Side-chain preferences of a nanobody directed at a bacterial anti-sigma factor antagonist

The starting design was a 112-residue nanobody that lay against a largely helical surface of a bacterial anti-sigma factor antagonist, engaging it with all three complementarity-determining regions (CDRs) and part of the framework. The structures and binding effects described here were all computed, and none is an experimental finding. Residues are numbered sequentially along each chain, not by an antibody scheme.

Target sequence: MEVTTENENGTLIARAGGRIDGTNAAEFENAMQTAIGGTEGAVVLDCEELSYISSAGLRAILRIAKDLNRRAVKFVLCSLSDPIREVFQISGFDKIINIHANRSGAVSAVAS

Starting nanobody sequence: EVQLVESGGGLVQAGGSLRLSCVASGIDVEDNVLAWYRQPPGNERDWVATILIRSTGYADSVKGRFTVSRDNAKNTLYLQMNSLEPEDTATYYCWDFENDIWGQGTLVTVSS

The site combined nonpolar and basic side chains. The binder's Val33, Leu52 and Phe97 gathered around target Leu62, while its Thr50 met target Ile96 and its Trp47 lay against target Gly92 and Lys95. Binder Asp31, Asp60 and Glu98 formed salt bridges with target Arg70, Lys95 and Lys66, respectively. In CDR2, Arg54 and Ser55 hydrogen-bonded to target Asn69, and framework Tyr37 bonded to the backbone of target Ser91. Each subsequent design was made from, and compared with, the best one so far, termed the reference.

The first design combined V33L and R54S, and predicted affinity fell steeply. In the reference, Val33 of CDR1 rested on target Leu62 and Lys66, while binder Arg54 both packed against and hydrogen-bonded to target Asn69. The mutant could not be placed reliably, so neither its new contacts nor the share of each mutation could be established.

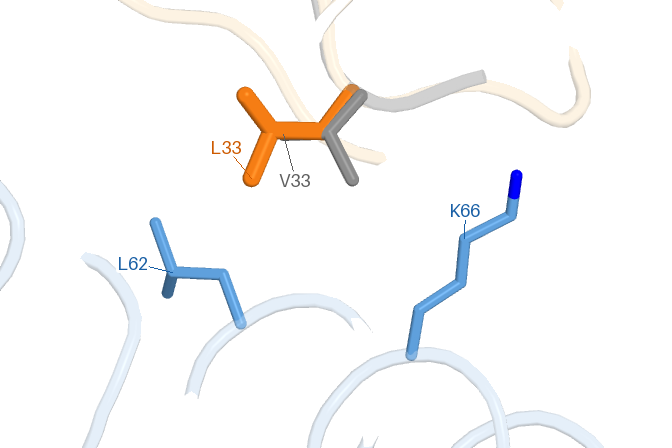
V33L beside target Leu62 and Lys66, with the old side chain in gray, the new one in orange and target residues in blue. Throughout, dashed lines are the polar contacts of just the one model drawn; the text follows the consensus of the predictions, so the two can differ.

I53Q, in CDR2, gave a poorer predicted binder. The isoleucine had lain against target Lys66 and Arg70, whereas glutamine met Asn69 instead, and the binder's neighbouring Leu52 exchanged target Leu62 and Ala65 for Ile96. Lysine and arginine carry their charges on long hydrocarbon stems, which plausibly suited isoleucine better than a polar amide.

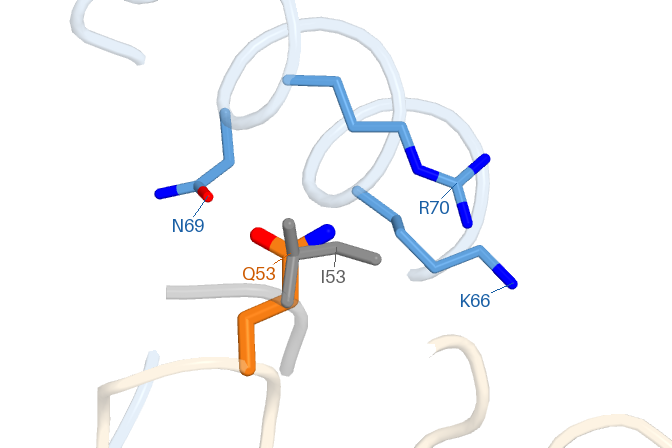
I53Q with target Lys66, Asn69 and Arg70.

With I53L and F97Y together, the modelled interface deteriorated. Leucine kept the contacts with target Lys66 and Arg70 and added Asn69, and the CDR3 tyrosine still touched target Leu62 and Phe93. Nearby, however, binder Leu52 parted from target Ala65 and Lys66, and binder Arg54 lost its backbone hydrogen bond to target Asn69. Altered branching at position 53 may have disturbed CDR2, although a cost from the tyrosine hydroxyl could not be excluded.

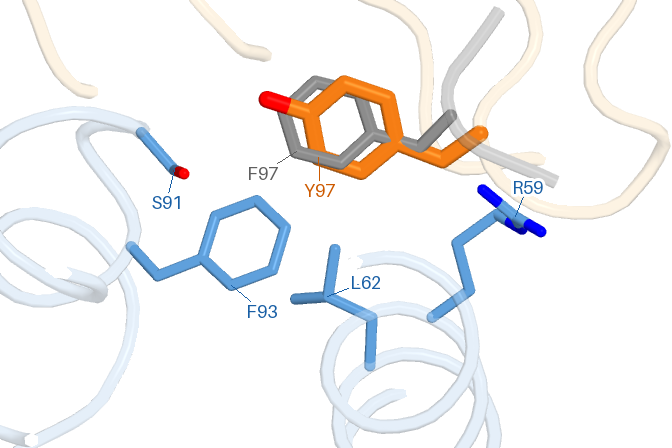
F97Y with target Arg59, Leu62, Ser91 and Phe93.

F97W alone left predicted affinity essentially unchanged, and the starting design remained the reference. The larger ring retained target Leu62 and Phe93 and extended to Leu58 and Arg59, while binder Leu52 lost contact with target Leu62. The site appeared to have room for tryptophan, with the gains and the loss perhaps cancelling.

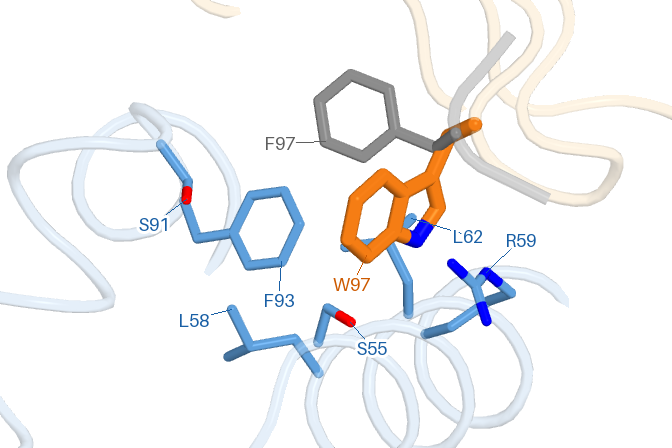
F97W among target Ser55, Leu58, Arg59, Leu62, Ser91 and Phe93.

V33I and D100E were introduced together, and predicted affinity rose. Binder Ile33 occupied the valine's place on target Leu62 and Lys66. In CDR3, Asp100 had only packed against target Arg59, whereas glutamate, longer by one methylene group, also formed a salt bridge with it. That extra reach offered a likely explanation, though neither mutation was examined alone. Both were carried forward in the new reference, in which binder Leu52 no longer touched target Leu62.

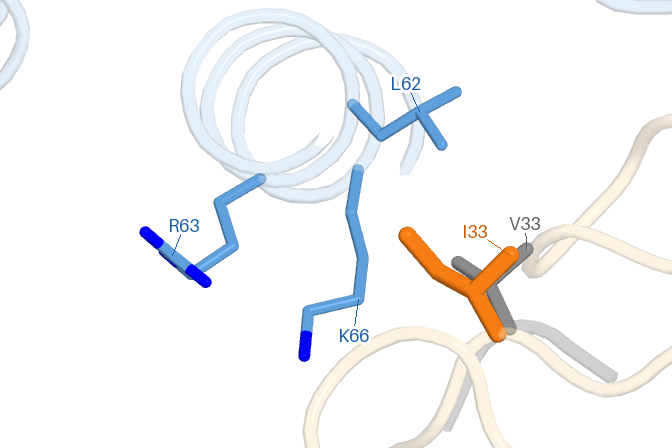
V33I with target Leu62, Arg63 and Lys66.

Pairing I53N with the reversion E100D produced a much poorer predicted binder. The aspartate lost the salt bridge and scarcely reached target Arg59. Binder Ile53, which in this reference lay across target Lys66, Asn69 and Arg70, gave way to an asparagine that packed only on Asn69, hydrogen-bonding to it and to the Lys66 backbone. Binder Leu52 and Arg54 also lost contacts with target Asn69. The new hydrogen bonds apparently did not repay these combined losses.

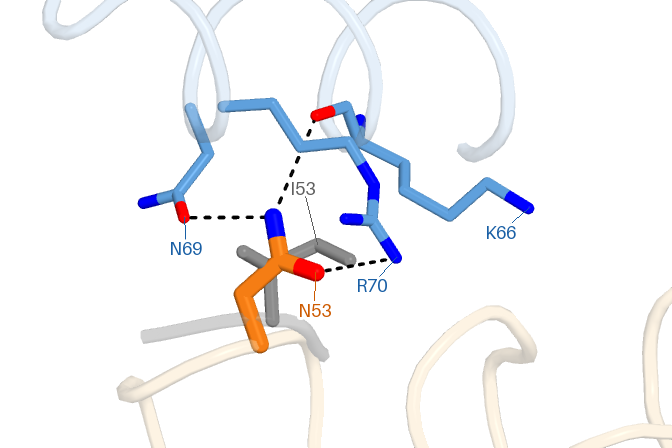
I53N with target Lys66, Asn69 and Arg70.

When I53N was combined instead with R54L, the modelled interface deteriorated sharply. Binder Asn53 hydrogen-bonded to target Asn69, Arg70 and the Lys66 backbone, but lacked the isoleucine's packing on Arg70. Binder Leu54 only grazed target Asn69, giving up the arginine's hydrogen bonds to that residue and the Arg70 backbone. Polar groups must shed water to pair at an interface, which may explain why the asparagine's bonds were insufficient compensation.

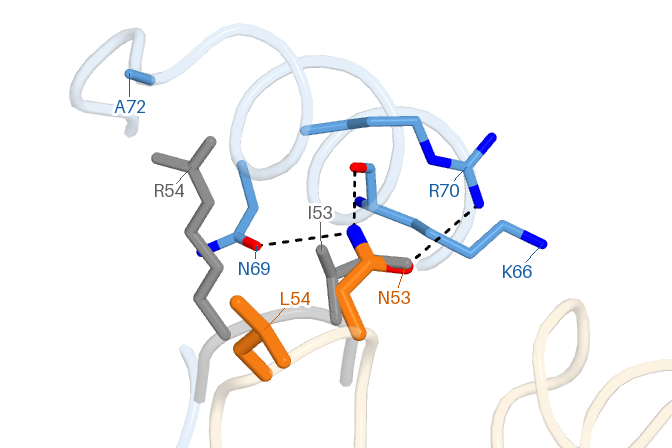
I53N and R54L with target Lys66, Asn69, Arg70 and Ala72.

In the design carrying D31E and E100Y, predicted affinity fell. Glu31 in CDR1 reproduced the aspartate's backbone hydrogen bond to target Lys66 and its salt bridge with Arg70. Binder Tyr100 still lay against target Arg59 but, being neutral, could not form a salt bridge. The missing charge pair was thus the more probable cause.

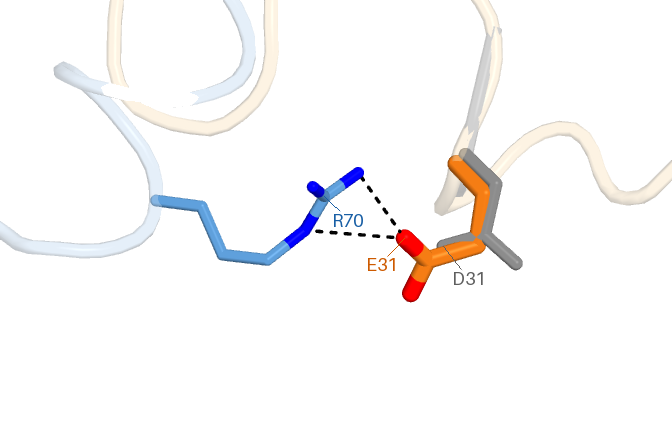
D31E beside target Arg70.

L52I with E98T yielded a far poorer predicted binder, for which no dependable binding mode emerged. Binder Leu52 had contacted target Ala65, Lys66 and Asn69, and binder Glu98 had packed on target Arg63 while pairing with Lys66. Threonine removed that charge, and isoleucine moved a branch closer to the backbone; either could have been responsible.

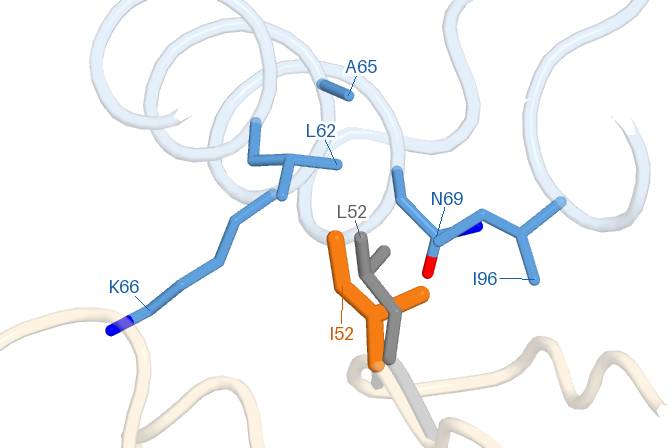
L52I with target Leu62, Ala65, Lys66, Asn69 and Ile96.

I53A and E98D shortened two side chains, and the modelled interface deteriorated. Alanine still touched target Lys66 and Asn69 but no longer Arg70, and aspartate kept the salt bridge to target Lys66 without the packing on Arg63. Each mutation therefore gave up contact with an arginine, which a new backbone hydrogen bond from binder Glu30 to target Arg70 seemingly did not offset.

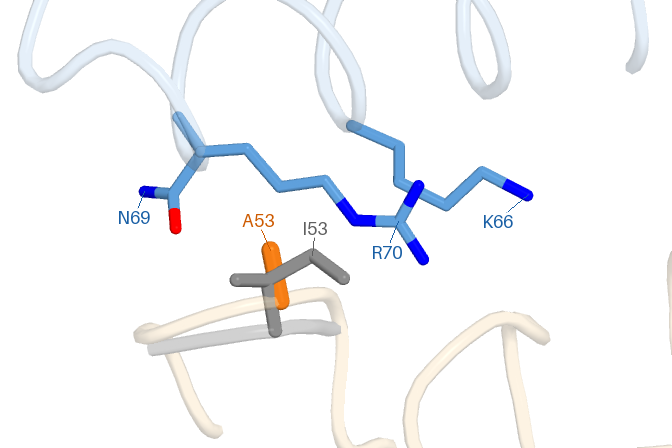
I53A with target Lys66, Asn69 and Arg70.

The CDR2 mutations T50E and Y58H brought a large fall in predicted affinity. Binder Thr50 had rested on target Ile96, whereas binder Tyr58 had only brushed target Lys95. The mutant complex was too uncertain for its contacts to be read. Placing a carboxylate beside a nonpolar side chain was a plausible cause, but the pairing left this unproven.

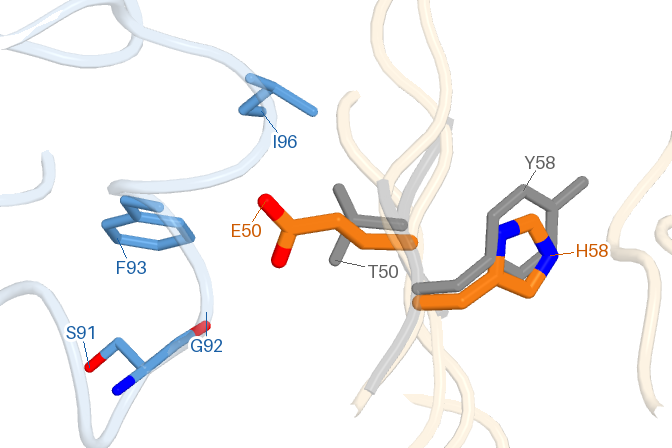
T50E and Y58H with target Ser91, Gly92, Phe93 and Ile96.

E98D by itself made a poorer predicted binder. The salt bridge with target Lys66 again survived while the packing on Arg63 disappeared, and binder Leu52 gained a contact with target Ile96. Since the charge was conserved, the result suggested that glutamate's length mattered here. It also meant that the earlier decline with I53A and E98D could not simply be assigned to the alanine.

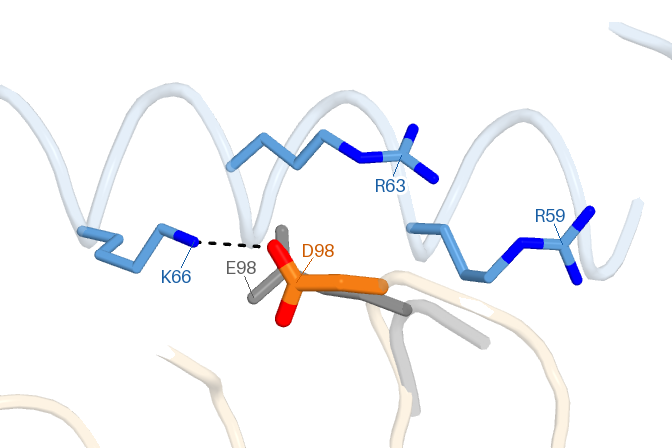
E98D with target Arg59, Arg63 and Lys66.

With S55A and F97W, the modelled interface improved, and this design became the reference. Binder Trp97 kept the phenylalanine's contacts with target Leu62 and Phe93 and added Arg59 and Ser91. Binder Ala55 surrendered the serine's hydrogen bond to target Asn69 and only skimmed that residue and Ile96, while binder Arg54 lost its bond to the backbone of target Arg70. Broader aromatic packing may have helped, but F97W had been neutral in the starting design, so the gain could have depended on S55A or on the mutations already adopted.

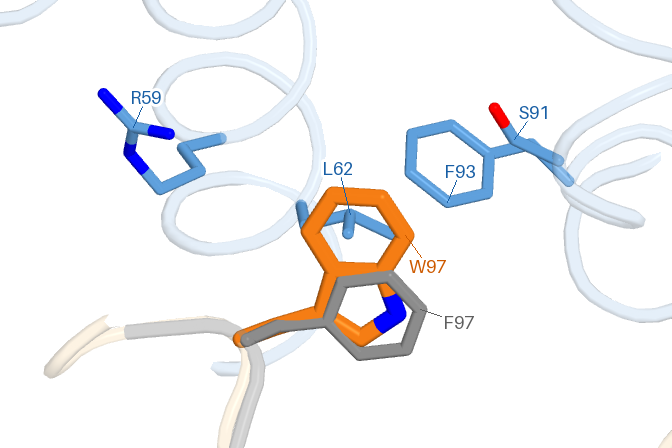
F97W with target Arg59, Leu62, Ser91 and Phe93.

On introduction of I53D, predicted affinity fell sharply. Aspartate formed a salt bridge with target Arg70 and a hydrogen bond to Asn69, but abandoned the isoleucine's packing on Lys66 and Asn69. Binder Leu52 also lost target Ala65 and Asn69, and binder Arg54 lost its backbone bond to the latter. As with glutamine, a polar replacement seemed to unsettle CDR2 packing, here despite a complementary charge.

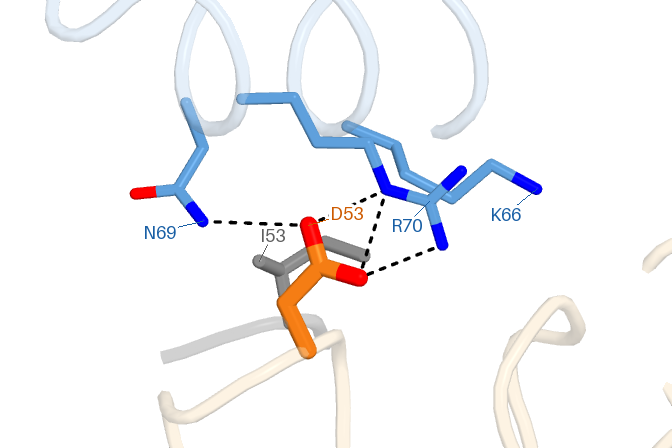
I53D with target Lys66, Asn69 and Arg70.

The single CDR1 mutation N32S gave a better predicted binder and was retained in the reference. The asparagine had made only glancing contact with target Lys66, and serine had no persistent contact with the target. Direct interactions therefore did not explain the gain, although an effect on the loop's own conformation was conceivable.

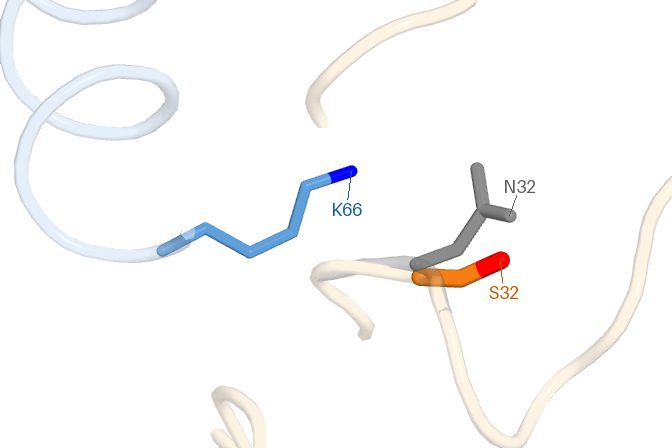
N32S near target Lys66.

After I33Q and E98Y were introduced, the modelled interface deteriorated severely, and the nanobody had no reliable placement. In the reference, binder Ile33 sat on target Leu62 and Lys66, and binder Glu98 formed salt bridges with both target Arg63 and Lys66, along with a backbone hydrogen bond to Arg63. The design made a nonpolar contact polar and removed a paired charge at once, so the two effects could not be separated.

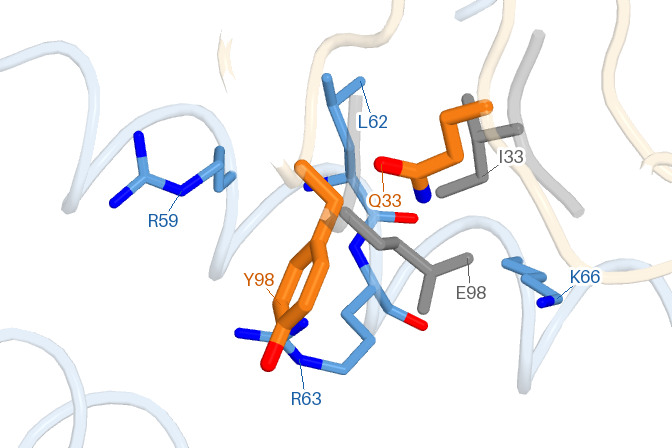
I33Q and E98Y with target Arg59, Leu62, Arg63 and Lys66.

The design bearing I33F and G57I was a much poorer predicted binder. Phenylalanine reached beyond target Leu62 and Lys66 to Ala65, Asn69 and Ile96, whereas binder Ile57, like the glycine, hardly touched target Lys95 and Ile96. New polar contacts appeared elsewhere, but binder Trp47 lost target Ser91 and Gly92, and binder Thr50 lost target Ile96. The added bulk may have shifted the nanobody, gaining local contact at the expense of established packing.

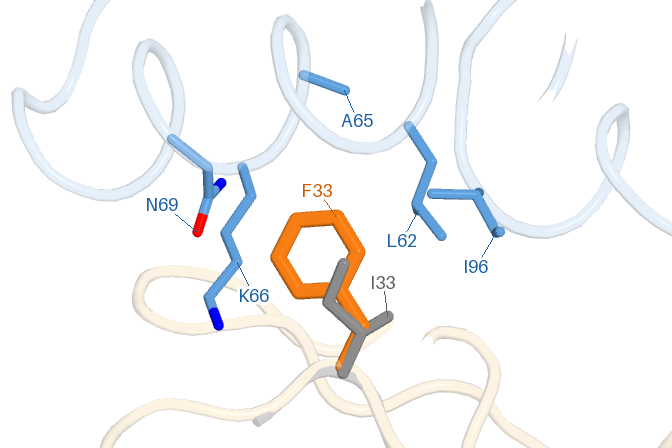
I33F with target Leu62, Ala65, Lys66, Asn69 and Ile96, the old binder superimposed on the new pose.

Y58E made no appreciable difference to predicted affinity and was not retained. Like the tyrosine, glutamate made only marginal contact with target Lys95, and no salt bridge formed. An opposite charge in the vicinity was apparently not enough.

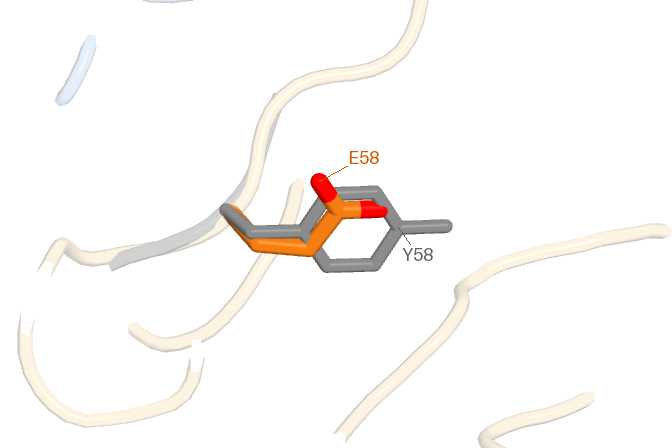
Y58E, with no target residue close enough to be drawn.

The best design overall was the reference obtained with N32S, which also carried V33I, S55A, F97W and D100E. It was a far better predicted binder than the starting nanobody, and its interface was modelled with confidence.

Final nanobody sequence: EVQLVESGGGLVQAGGSLRLSCVASGIDVEDSILAWYRQPPGNERDWVATILIRATGYADSVKGRFTVSRDNAKNTLYLQMNSLEPEDTATYYCWDWENEIWGQGTLVTVSS

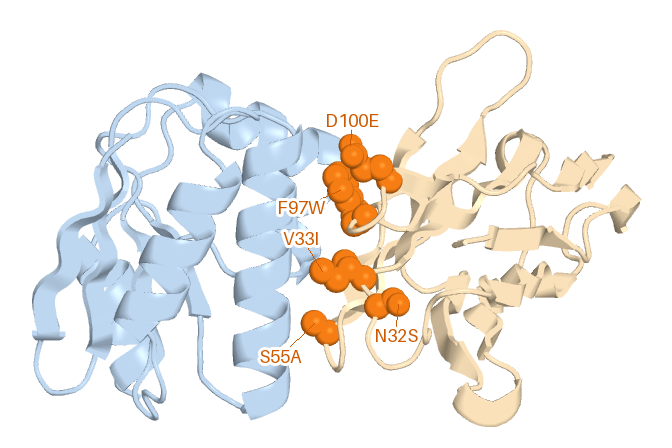
The whole final complex, with the target in pale blue, the binder in pale orange and side chains that differ from the start as orange spheres.

Taken together, the predictions favoured closely fitted nonpolar packing over the target's Leu62, Ala65 and Phe93 and along its Lys66 and Arg70. The binder supplied this through Ile33, Leu52, Ile53 and an aromatic residue at position 97, tryptophan in the best design. Binder Trp47 and Thr50 covered the adjoining target patch from Ser91 to Ile96, and binder Arg54 hydrogen-bonded to target Asn69. Small residues at binder positions 32 and 55 accompanied gains that their contacts did not explain.

Around this packing, the favoured design set acidic side chains within reach of the target's basic ones: binder Asp31 with target Arg70, Asp60 with Lys95, Glu98 with Arg63 and Lys66, and Glu100 with Arg59. Glutamate was preferred to aspartate at position 98, and probably at 100. The predictions argued most directly against shortening binder Glu98 or making position 53 polar, even where a new salt bridge resulted. With less certainty, because the mutations came in pairs, they also discouraged leucine, phenylalanine or glutamine at binder position 33, a charge at 50, isoleucine at 52, replacement of Arg54, and removal of the carboxylates at 98 and 100.